# Fitting a minibinder to the helix and strands of ssr2439

The site on ssr2439, an uncharacterized Synechocystis protein, posed a mixed chemical problem. Its hydrophobic side chains lay among backbone groups and polar loops, so a binder had to cover greasy surface without stranding hydrogen-bond donors and acceptors.

Target sequence: MQAQTFSHLHSQSSQRTTEVTLYLTIPESYRQEPIVTQLVSRYQLQVNILAATLGTNGGQGQFKLTLIGHAQAINNALAYLEQLQVTIVLDQESDGW

Starting 66-residue minibinder: NNKLSKEEFIELFKKFFSSMTGILKNKTEEEVEEIMYYLFGPDPEYEDLLKELTSEYYKKWKEENQ

All structures and outcomes came from computational assessment of the interface, with no experimental measurement. Substitutions were made in the binder, and each variant was built on and compared with the incumbent, the best design so far.

## 1. p.Ile23Val and p.Phe40Met

Ile23, in binder helix 1, touched target Ala51, while Phe40, in helix 2, rested against target Thr37. The variant ranked far better and became the incumbent.

Val23 lay along the target strand from Ile49 to Ala52, and the Met40 backbone hydrogen-bonded to target Thr37. Binder Tyr37 also engaged target Arg31 and Gln32. Less bulk may have let the helices settle, though neither substitution was tested alone.

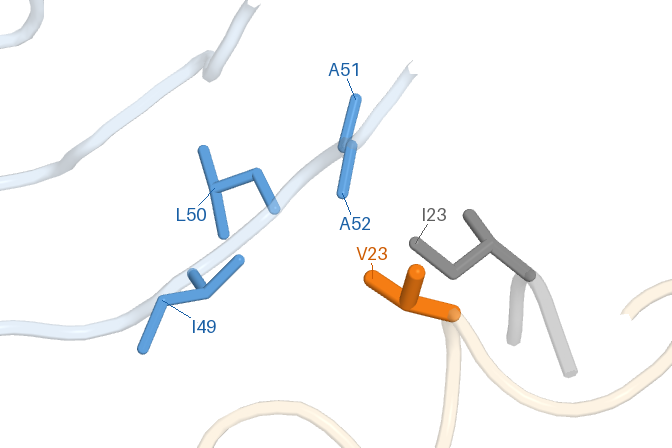
Substitution p.Ile23Val is shown with the old side chain gray, the new one orange and target Ile49 to Ala52 blue. Each close-up shows one of several predicted models, with close polar atoms joined by dashes; the description keeps to bonds found in a majority of the models.

## 2. p.Ile35Val

Ile35, in helix 2, met target Ala52 and Leu54. Predicted binding was essentially unchanged, and the incumbent stayed. Valine reached the same partners, suggesting that the extra methyl group contributed little.

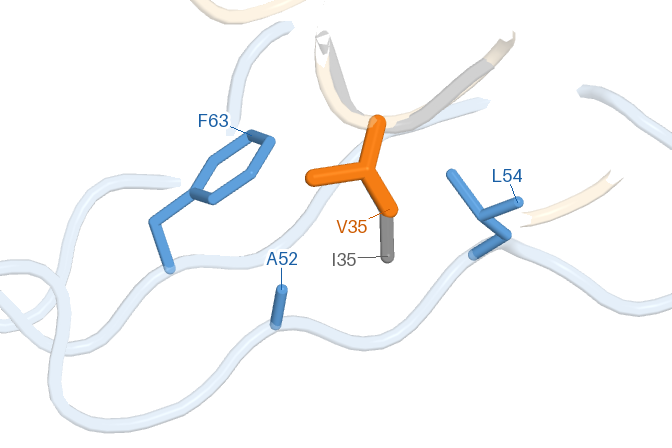
Target Ala52, Leu54 and Phe63 surround p.Ile35Val.

## 3. p.Tyr38Gln

Tyr38, in helix 2, spread across target Ile26, Glu28, Arg31, Leu54, Gln60, Gly61 and Phe63, and hydrogen-bonded to the target backbone at Gly59 and Gln60. The variant ranked about level and was not kept.

Glutamine bonded to the backbone of target Gly59 and Gly61 and still touched Phe63. The ring's broad footprint was apparently dispensable.

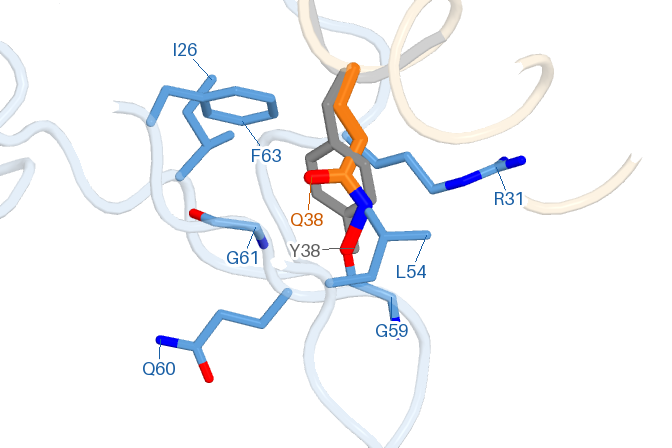
Substitution p.Tyr38Gln appears with target Gly59, Gly61 and Phe63.

## 4. p.Ser5Pro, p.Phe16Leu, p.Gly22Gln and p.Tyr38Leu

Phe16, in helix 1, covered target Val36, Thr37, Val40 and Ile49, and Tyr38 lay by the target's Gly59 loop. Binder Ser5 and Gly22 had no stable partners. Predicted affinity hardly moved, leaving the incumbent in place.

Leu16 met target Val36, Val47 and Ile49, and Leu38 met target Arg31, Gly59, Gln60 and Phe63. Pro5 and Gln22 remained unengaged. Leucine seemed an adequate replacement for both rings, although opposing effects could have cancelled.

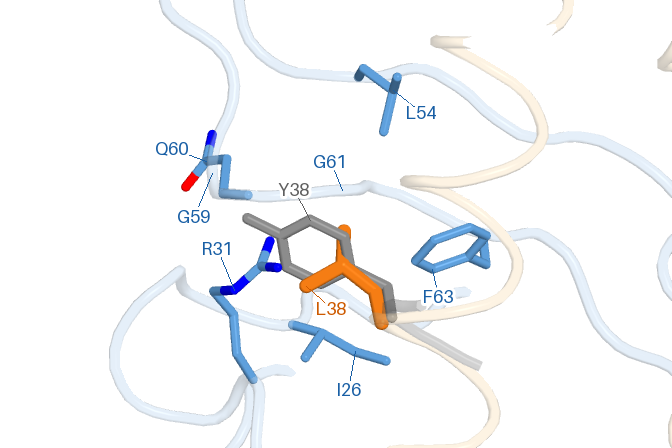
Target Arg31, Gly59, Gln60 and Phe63 frame p.Tyr38Leu.

## 5. p.Met20Trp, p.Val23Leu, p.Glu31Tyr and p.Glu34Ser

In helix 1, Met20 touched target Ile49 and Val23 followed that strand. In helix 2, Glu31 and Glu34 touched target Leu54, with Glu34 also salt-bridged to target Arg31. The variant ranked neither higher nor lower and was set aside.

Trp20 added target Ala52 and Tyr31 bonded to the target Leu54 backbone, but Leu23 retained only target Ala51 and Ser34 lacked the salt bridge. Gains and losses plausibly balanced.

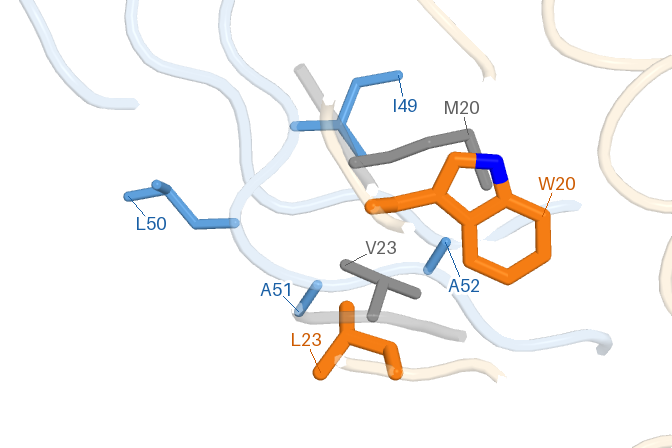
Substitutions p.Val23Leu and p.Met20Trp appear beside target Ile49 to Ala52.

## 6. p.Tyr38Leu

Tyr38, with its wide contacts and bonds to the target's Gly59 loop, was replaced by leucine alone. Predicted binding was unchanged, so tyrosine stayed. Leucine touched target Arg31, Gln60 and Phe63 without those bonds, which may have been worth little more than the bonds to water they displaced.

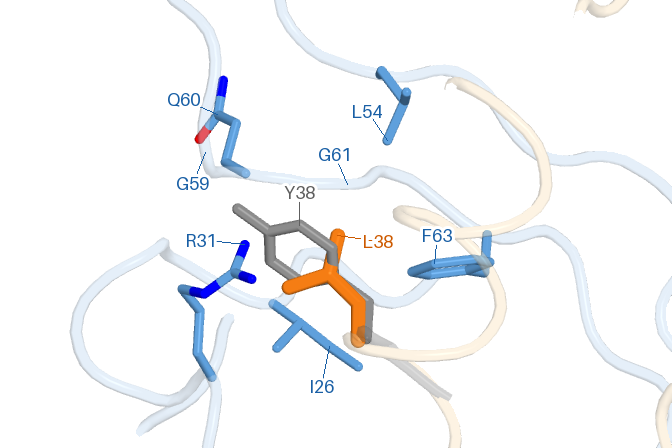
Substitution p.Tyr38Leu is drawn with target Arg31, Gln60 and Phe63.

## 7. p.Tyr38Glu

The same tyrosine lay against both charged Arg31 and hydrophobic Phe63 of the target. Predicted affinity fell steeply, and the incumbent held.

Glu38 formed a salt bridge with target Arg31, but binder Tyr37 lost its hold on target Arg31 and Gln32. Since similarly sized glutamine was tolerated, the likely cost was the charge, partly stripped of water beside Phe63.

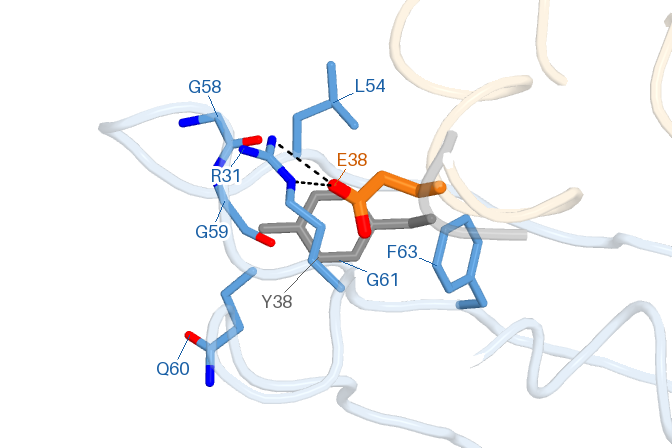
Target Arg31, Leu54 and Phe63 are shown around p.Tyr38Glu.

## 8. p.Ser19Met

Ser19, in helix 1, hydrogen-bonded to the target backbone at Val47 and Ile49 and touched Asn48 between them. The variant ranked far worse and was dropped.

Methionine merely leaned on target Ile49, while binder Leu12 and Phe16 lost target Val40. A long side chain without a hydroxyl probably left the strand's polar groups unpaired and wedged the helix away.

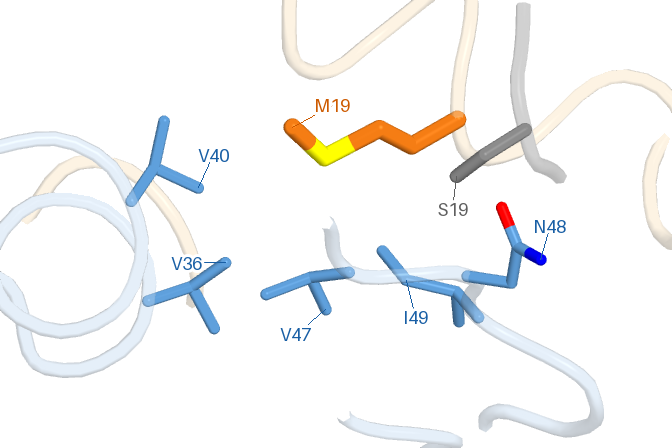
Substitution p.Ser19Met faces target Val47, Asn48 and Ile49.

## 9. p.Ser19Asn and p.Tyr37Phe

Ser19 held the target strand, and Tyr37, in helix 2, touched target Arg31 and hydrogen-bonded to target Gln32. The ranking was about the same, and the incumbent remained.

Asn19 kept a bond to the target Val47 backbone, while its own backbone bonded to that of target Ile49. Phe37 kept its packing without the hydrogen bond. A small polar residue could apparently stand in for serine here.

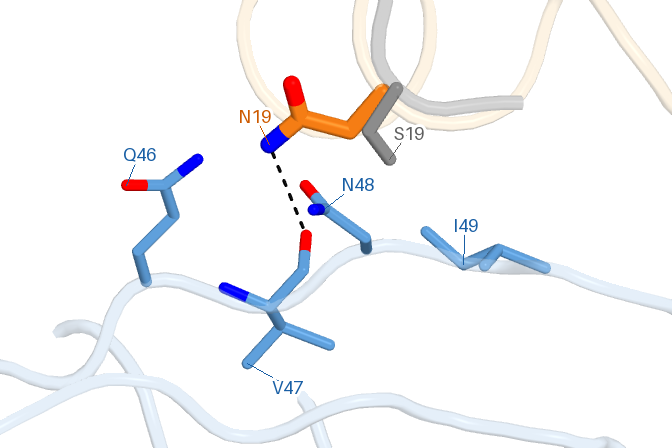
Target Gln46 to Ile49 run alongside p.Ser19Asn.

## 10. p.Val23Met and p.Ile35Tyr

Val23 spanned target Ile49 to Ala52, and Ile35 met target Ala52 and Leu54. Predicted affinity held steady, and neither substitution was retained. Met23 reached only target Ala51 and Ala52, whereas Tyr35 added target Thr53 and Phe63, perhaps offsetting that loss.

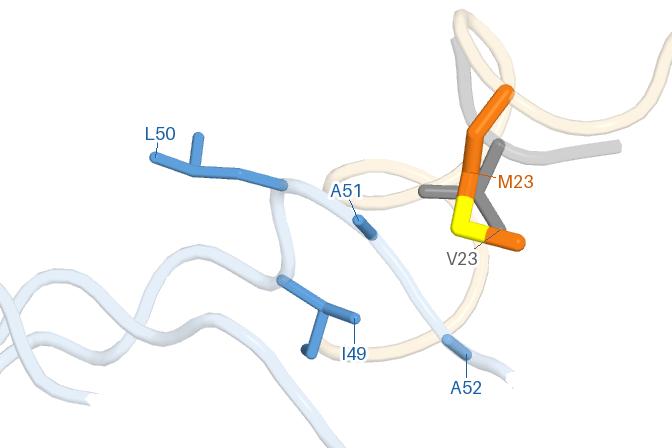
Substitution p.Val23Met is shown against target Ile49 to Ala52.

## 11. p.Lys3His, p.Leu12Val, p.Phe16Leu and p.Lys27His

In helix 1, Leu12 and Phe16 shared target Thr37 and Val40, and Phe16 also reached target Val36 and Ile49. In the binder's loops, Lys27 bonded to the target Ala52 backbone and Lys3 had no lasting partner. Predicted binding improved, making this the incumbent.

Val12 and His27 preserved their predecessors' contacts, His3 stayed free, and Leu16 met target Val36 and Val47. Binder Leu39 gained a backbone bond with target Val36, and binder Ile35 reached target Phe63. A slimmer helix face may have seated better, but variant 4 had made the same gains without benefit, so the cause remained uncertain.

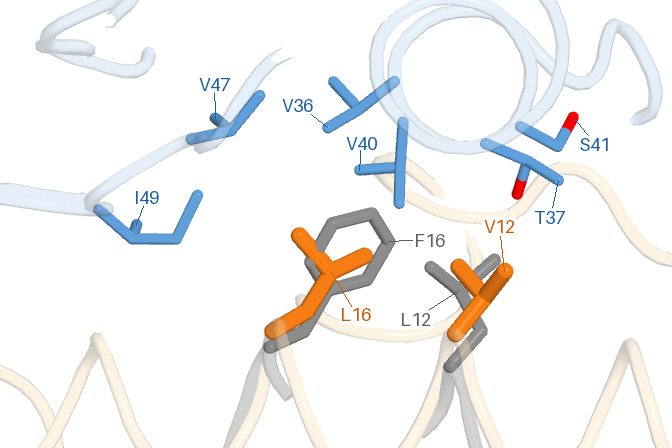
Substitutions p.Phe16Leu and p.Leu12Val appear with target Val36, Thr37, Val40 and Val47.

## 12. p.Leu4Gln, p.Val12Ser, p.Val23Arg and p.Glu34Phe

Loop residue Leu4 touched target Thr37, Val12 met target Thr37 and Val40, and Val23 met target Ile49 and Ala51. Glu34 paired with target Arg31. The variant ranked far lower and was discarded.

The binder could not be placed reliably, so its new contacts were unknown. Making three hydrophobic residues polar while removing a salt bridge probably undermined the interface, with no single culprit identifiable.

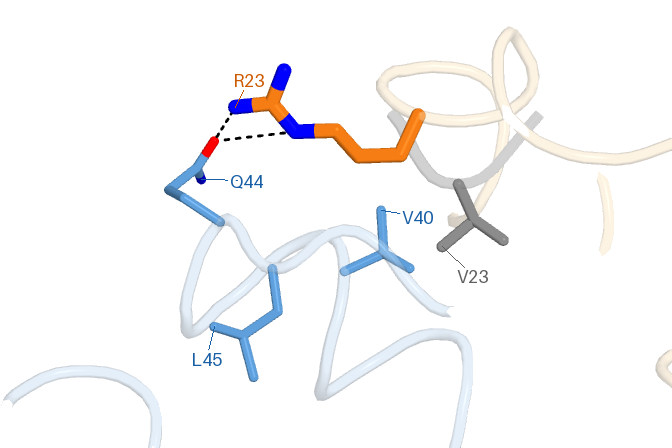
Substitution p.Val23Arg is drawn with target Val40, Gln44 and Leu45, with the old binder overlaid on the new pose.

## 13. p.His3Lys, p.Tyr37Phe, p.Tyr38Trp and p.Asp48Glu

Tyr37 engaged target Arg31 and Gln32, and Tyr38 bonded to the target's Gly59 loop. Binder His3 and Asp48, the latter in helix 3, lacked stable contacts. Predicted affinity was much lower, and the incumbent stood.

Trp38 made broad contact but no hydrogen bonds, and Phe37 only grazed target Arg31. Binder Glu31, Ile35 and Met40 also lost interactions. The bulky indole may have displaced helix 2, although it was not tested separately.

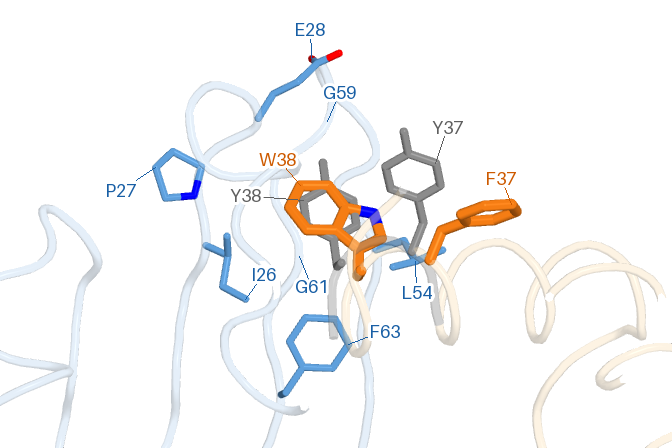
Substitutions p.Tyr38Trp and p.Tyr37Phe appear with target Ile26, Pro27, Glu28 and Phe63.

## 14. p.Tyr38Leu

Tyr38 still reached from target Ile26 to Phe63 and bonded to the Gly59 loop. This variant ranked slightly better and became the incumbent.

Leu38 touched only target Gln60 and Phe63. Binder His27 gained packing against target Ala52, while binder Tyr37 lost target Gln32. The same substitution had been neutral in variant 6, so its small benefit may have depended on the changes from variant 11.

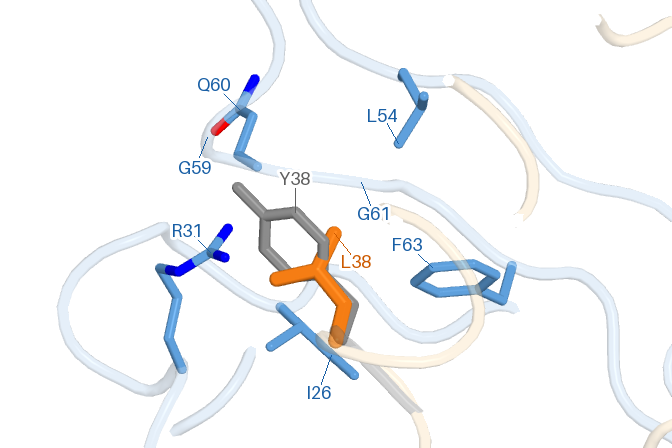
Target Gly59, Gln60 and Phe63 are drawn near p.Tyr38Leu.

## 15. p.Val12Asn, p.Lys15Met, p.Ser19Phe and p.Ile35Phe

Along helix 1, Val12 met target Thr37 and Val40, Lys15 brushed Val40, and Ser19 bonded to the target strand. Ile35 touched target Ala52, Leu54 and Phe63. Predicted binding was greatly reduced, and the variant was rejected.

The pose shifted. Met15, Phe19 and Phe35 all found additional contacts, but Asn12 scarcely reached target Thr37, and serine's bonds gave way to a backbone-to-backbone bond with target Ile49. Extra hydrophobic contact apparently could not repay the disturbed fit.

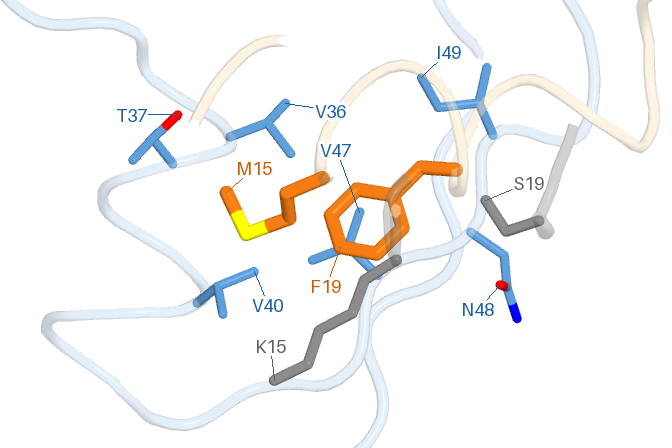
Substitutions p.Ser19Phe and p.Lys15Met appear with target Thr37, Val40, Val47 and Ile49.

## 16. p.Ile35His and p.Gly41Glu

Ile35 sat against target Ala52, Leu54 and Phe63, while loop residue Gly41 skimmed target Arg31 to Pro34. Predicted affinity fell sharply, so neither change was kept.

His35 occupied the same patch and added target Thr53, and Glu41 met target Tyr30, Glu33 and Pro34. Binder Ser19 lost its strand bonds. Burying a polar imidazole, or bringing like charges together, could have unsettled the interface.

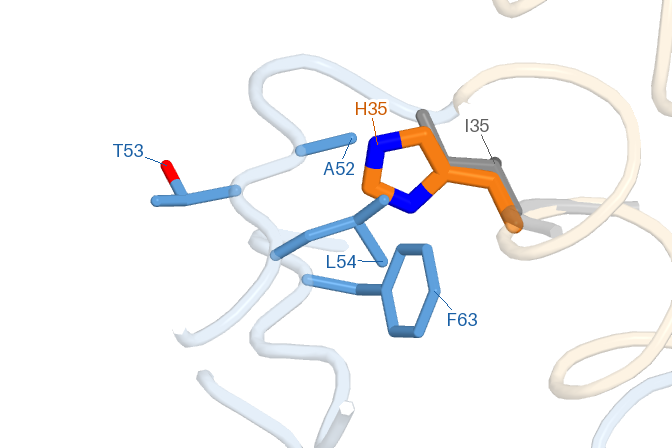
Target Ala52, Thr53, Leu54 and Phe63 surround p.Ile35His.

## 17. p.Ser19Asn and p.Tyr37Phe

Ser19 still bonded to target Val47 and Ile49, but Tyr37 now touched only target Arg31. The pair ranked worse and was not carried forward.

Asn19 touched target Asn48 and made a backbone bond with target Ile49 but, unlike in variant 9, none with Val47. Phe37 hardly reached target Arg31. Either loss might explain why a previously tolerated pair now carried a cost.

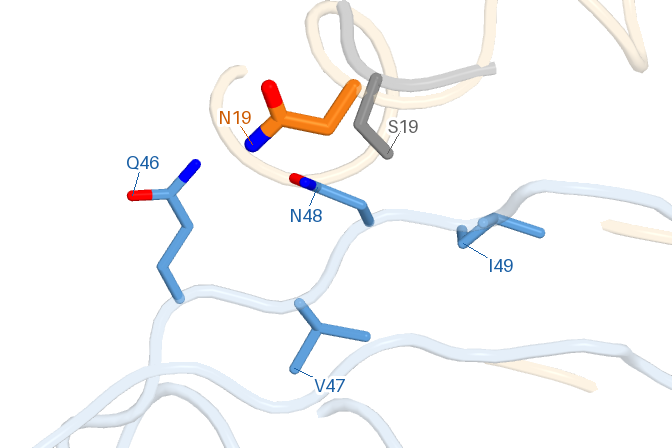
Substitution p.Ser19Asn is drawn beside target Gln46 to Ile49.

## 18. p.Asn1Ser, p.Ser18Asn, p.Tyr37Phe and p.Leu38Tyr

Binder Asn1 and Ser18 had no regular partners, Tyr37 touched target Arg31, and Leu38 met target Gln60 and Phe63. The variant ranked slightly lower, and the incumbent stayed.

Ser1 and Asn18 remained free, Phe37 kept target Arg31, and Tyr38 recovered its broad footprint. However, binder Val23 lost target Ala52 and binder Glu31 lost target Leu54, which may have outweighed that recovery.

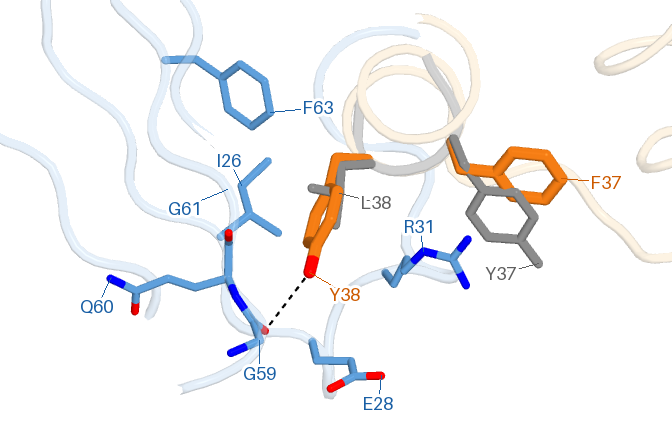
Substitutions p.Leu38Tyr and p.Tyr37Phe appear with target Arg31, Gly59, Gln60 and Phe63.

## What the predictions favored

The best design was variant 14, which ranked far better than the start and had a confidently predicted interface. It carried p.Lys3His, p.Leu12Val, p.Phe16Leu, p.Ile23Val, p.Lys27His, p.Tyr38Leu and p.Phe40Met.

Final sequence: NNHLSKEEFIEVFKKLFSSMTGVLKNHTEEEVEEIMYLLMGPDPEYEDLLKELTSEYYKKWKEENQ

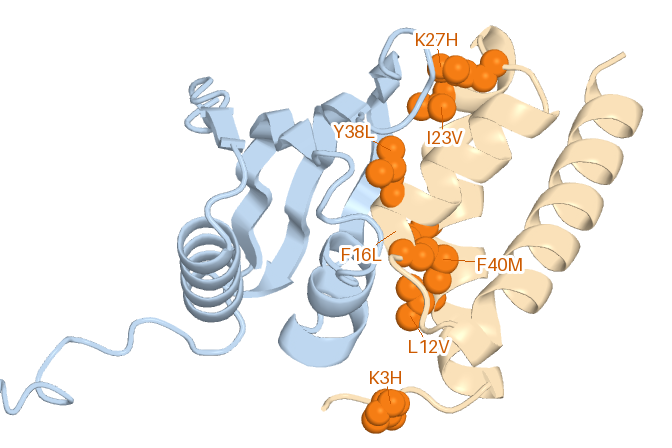
The final complex shows the target in pale blue and the binder in pale orange, with side chains changed from the start as orange spheres.

The predictions favored modest hydrophobic side chains along binder helix 1: Val12 against target Thr37 and Val40, Leu16 against target Val36 and Val47, and Met20 and Val23 by target Ile49. Among them, position 19 needed a small hydrogen-bonding residue facing the target backbone, with serine more dependable than asparagine.

On helix 2, they favored hydrophobic residues at 35 and 39 near target Phe63, and an uncharged residue at 38, where leucine had at most a slight edge. The best design also retained the Glu34 salt bridge to target Arg31 and backbone bonds from Leu39 and Met40 to the target helix.

The clearest things to avoid were a long nonpolar side chain at binder position 19 and a negative charge at 38. Tryptophan at 38, histidine at 35 and polar residues at 12 or 23 were also suspect, though only tested in combinations. Overall, predicted binding seemed to reward a close fit with paired backbone groups more than a larger footprint.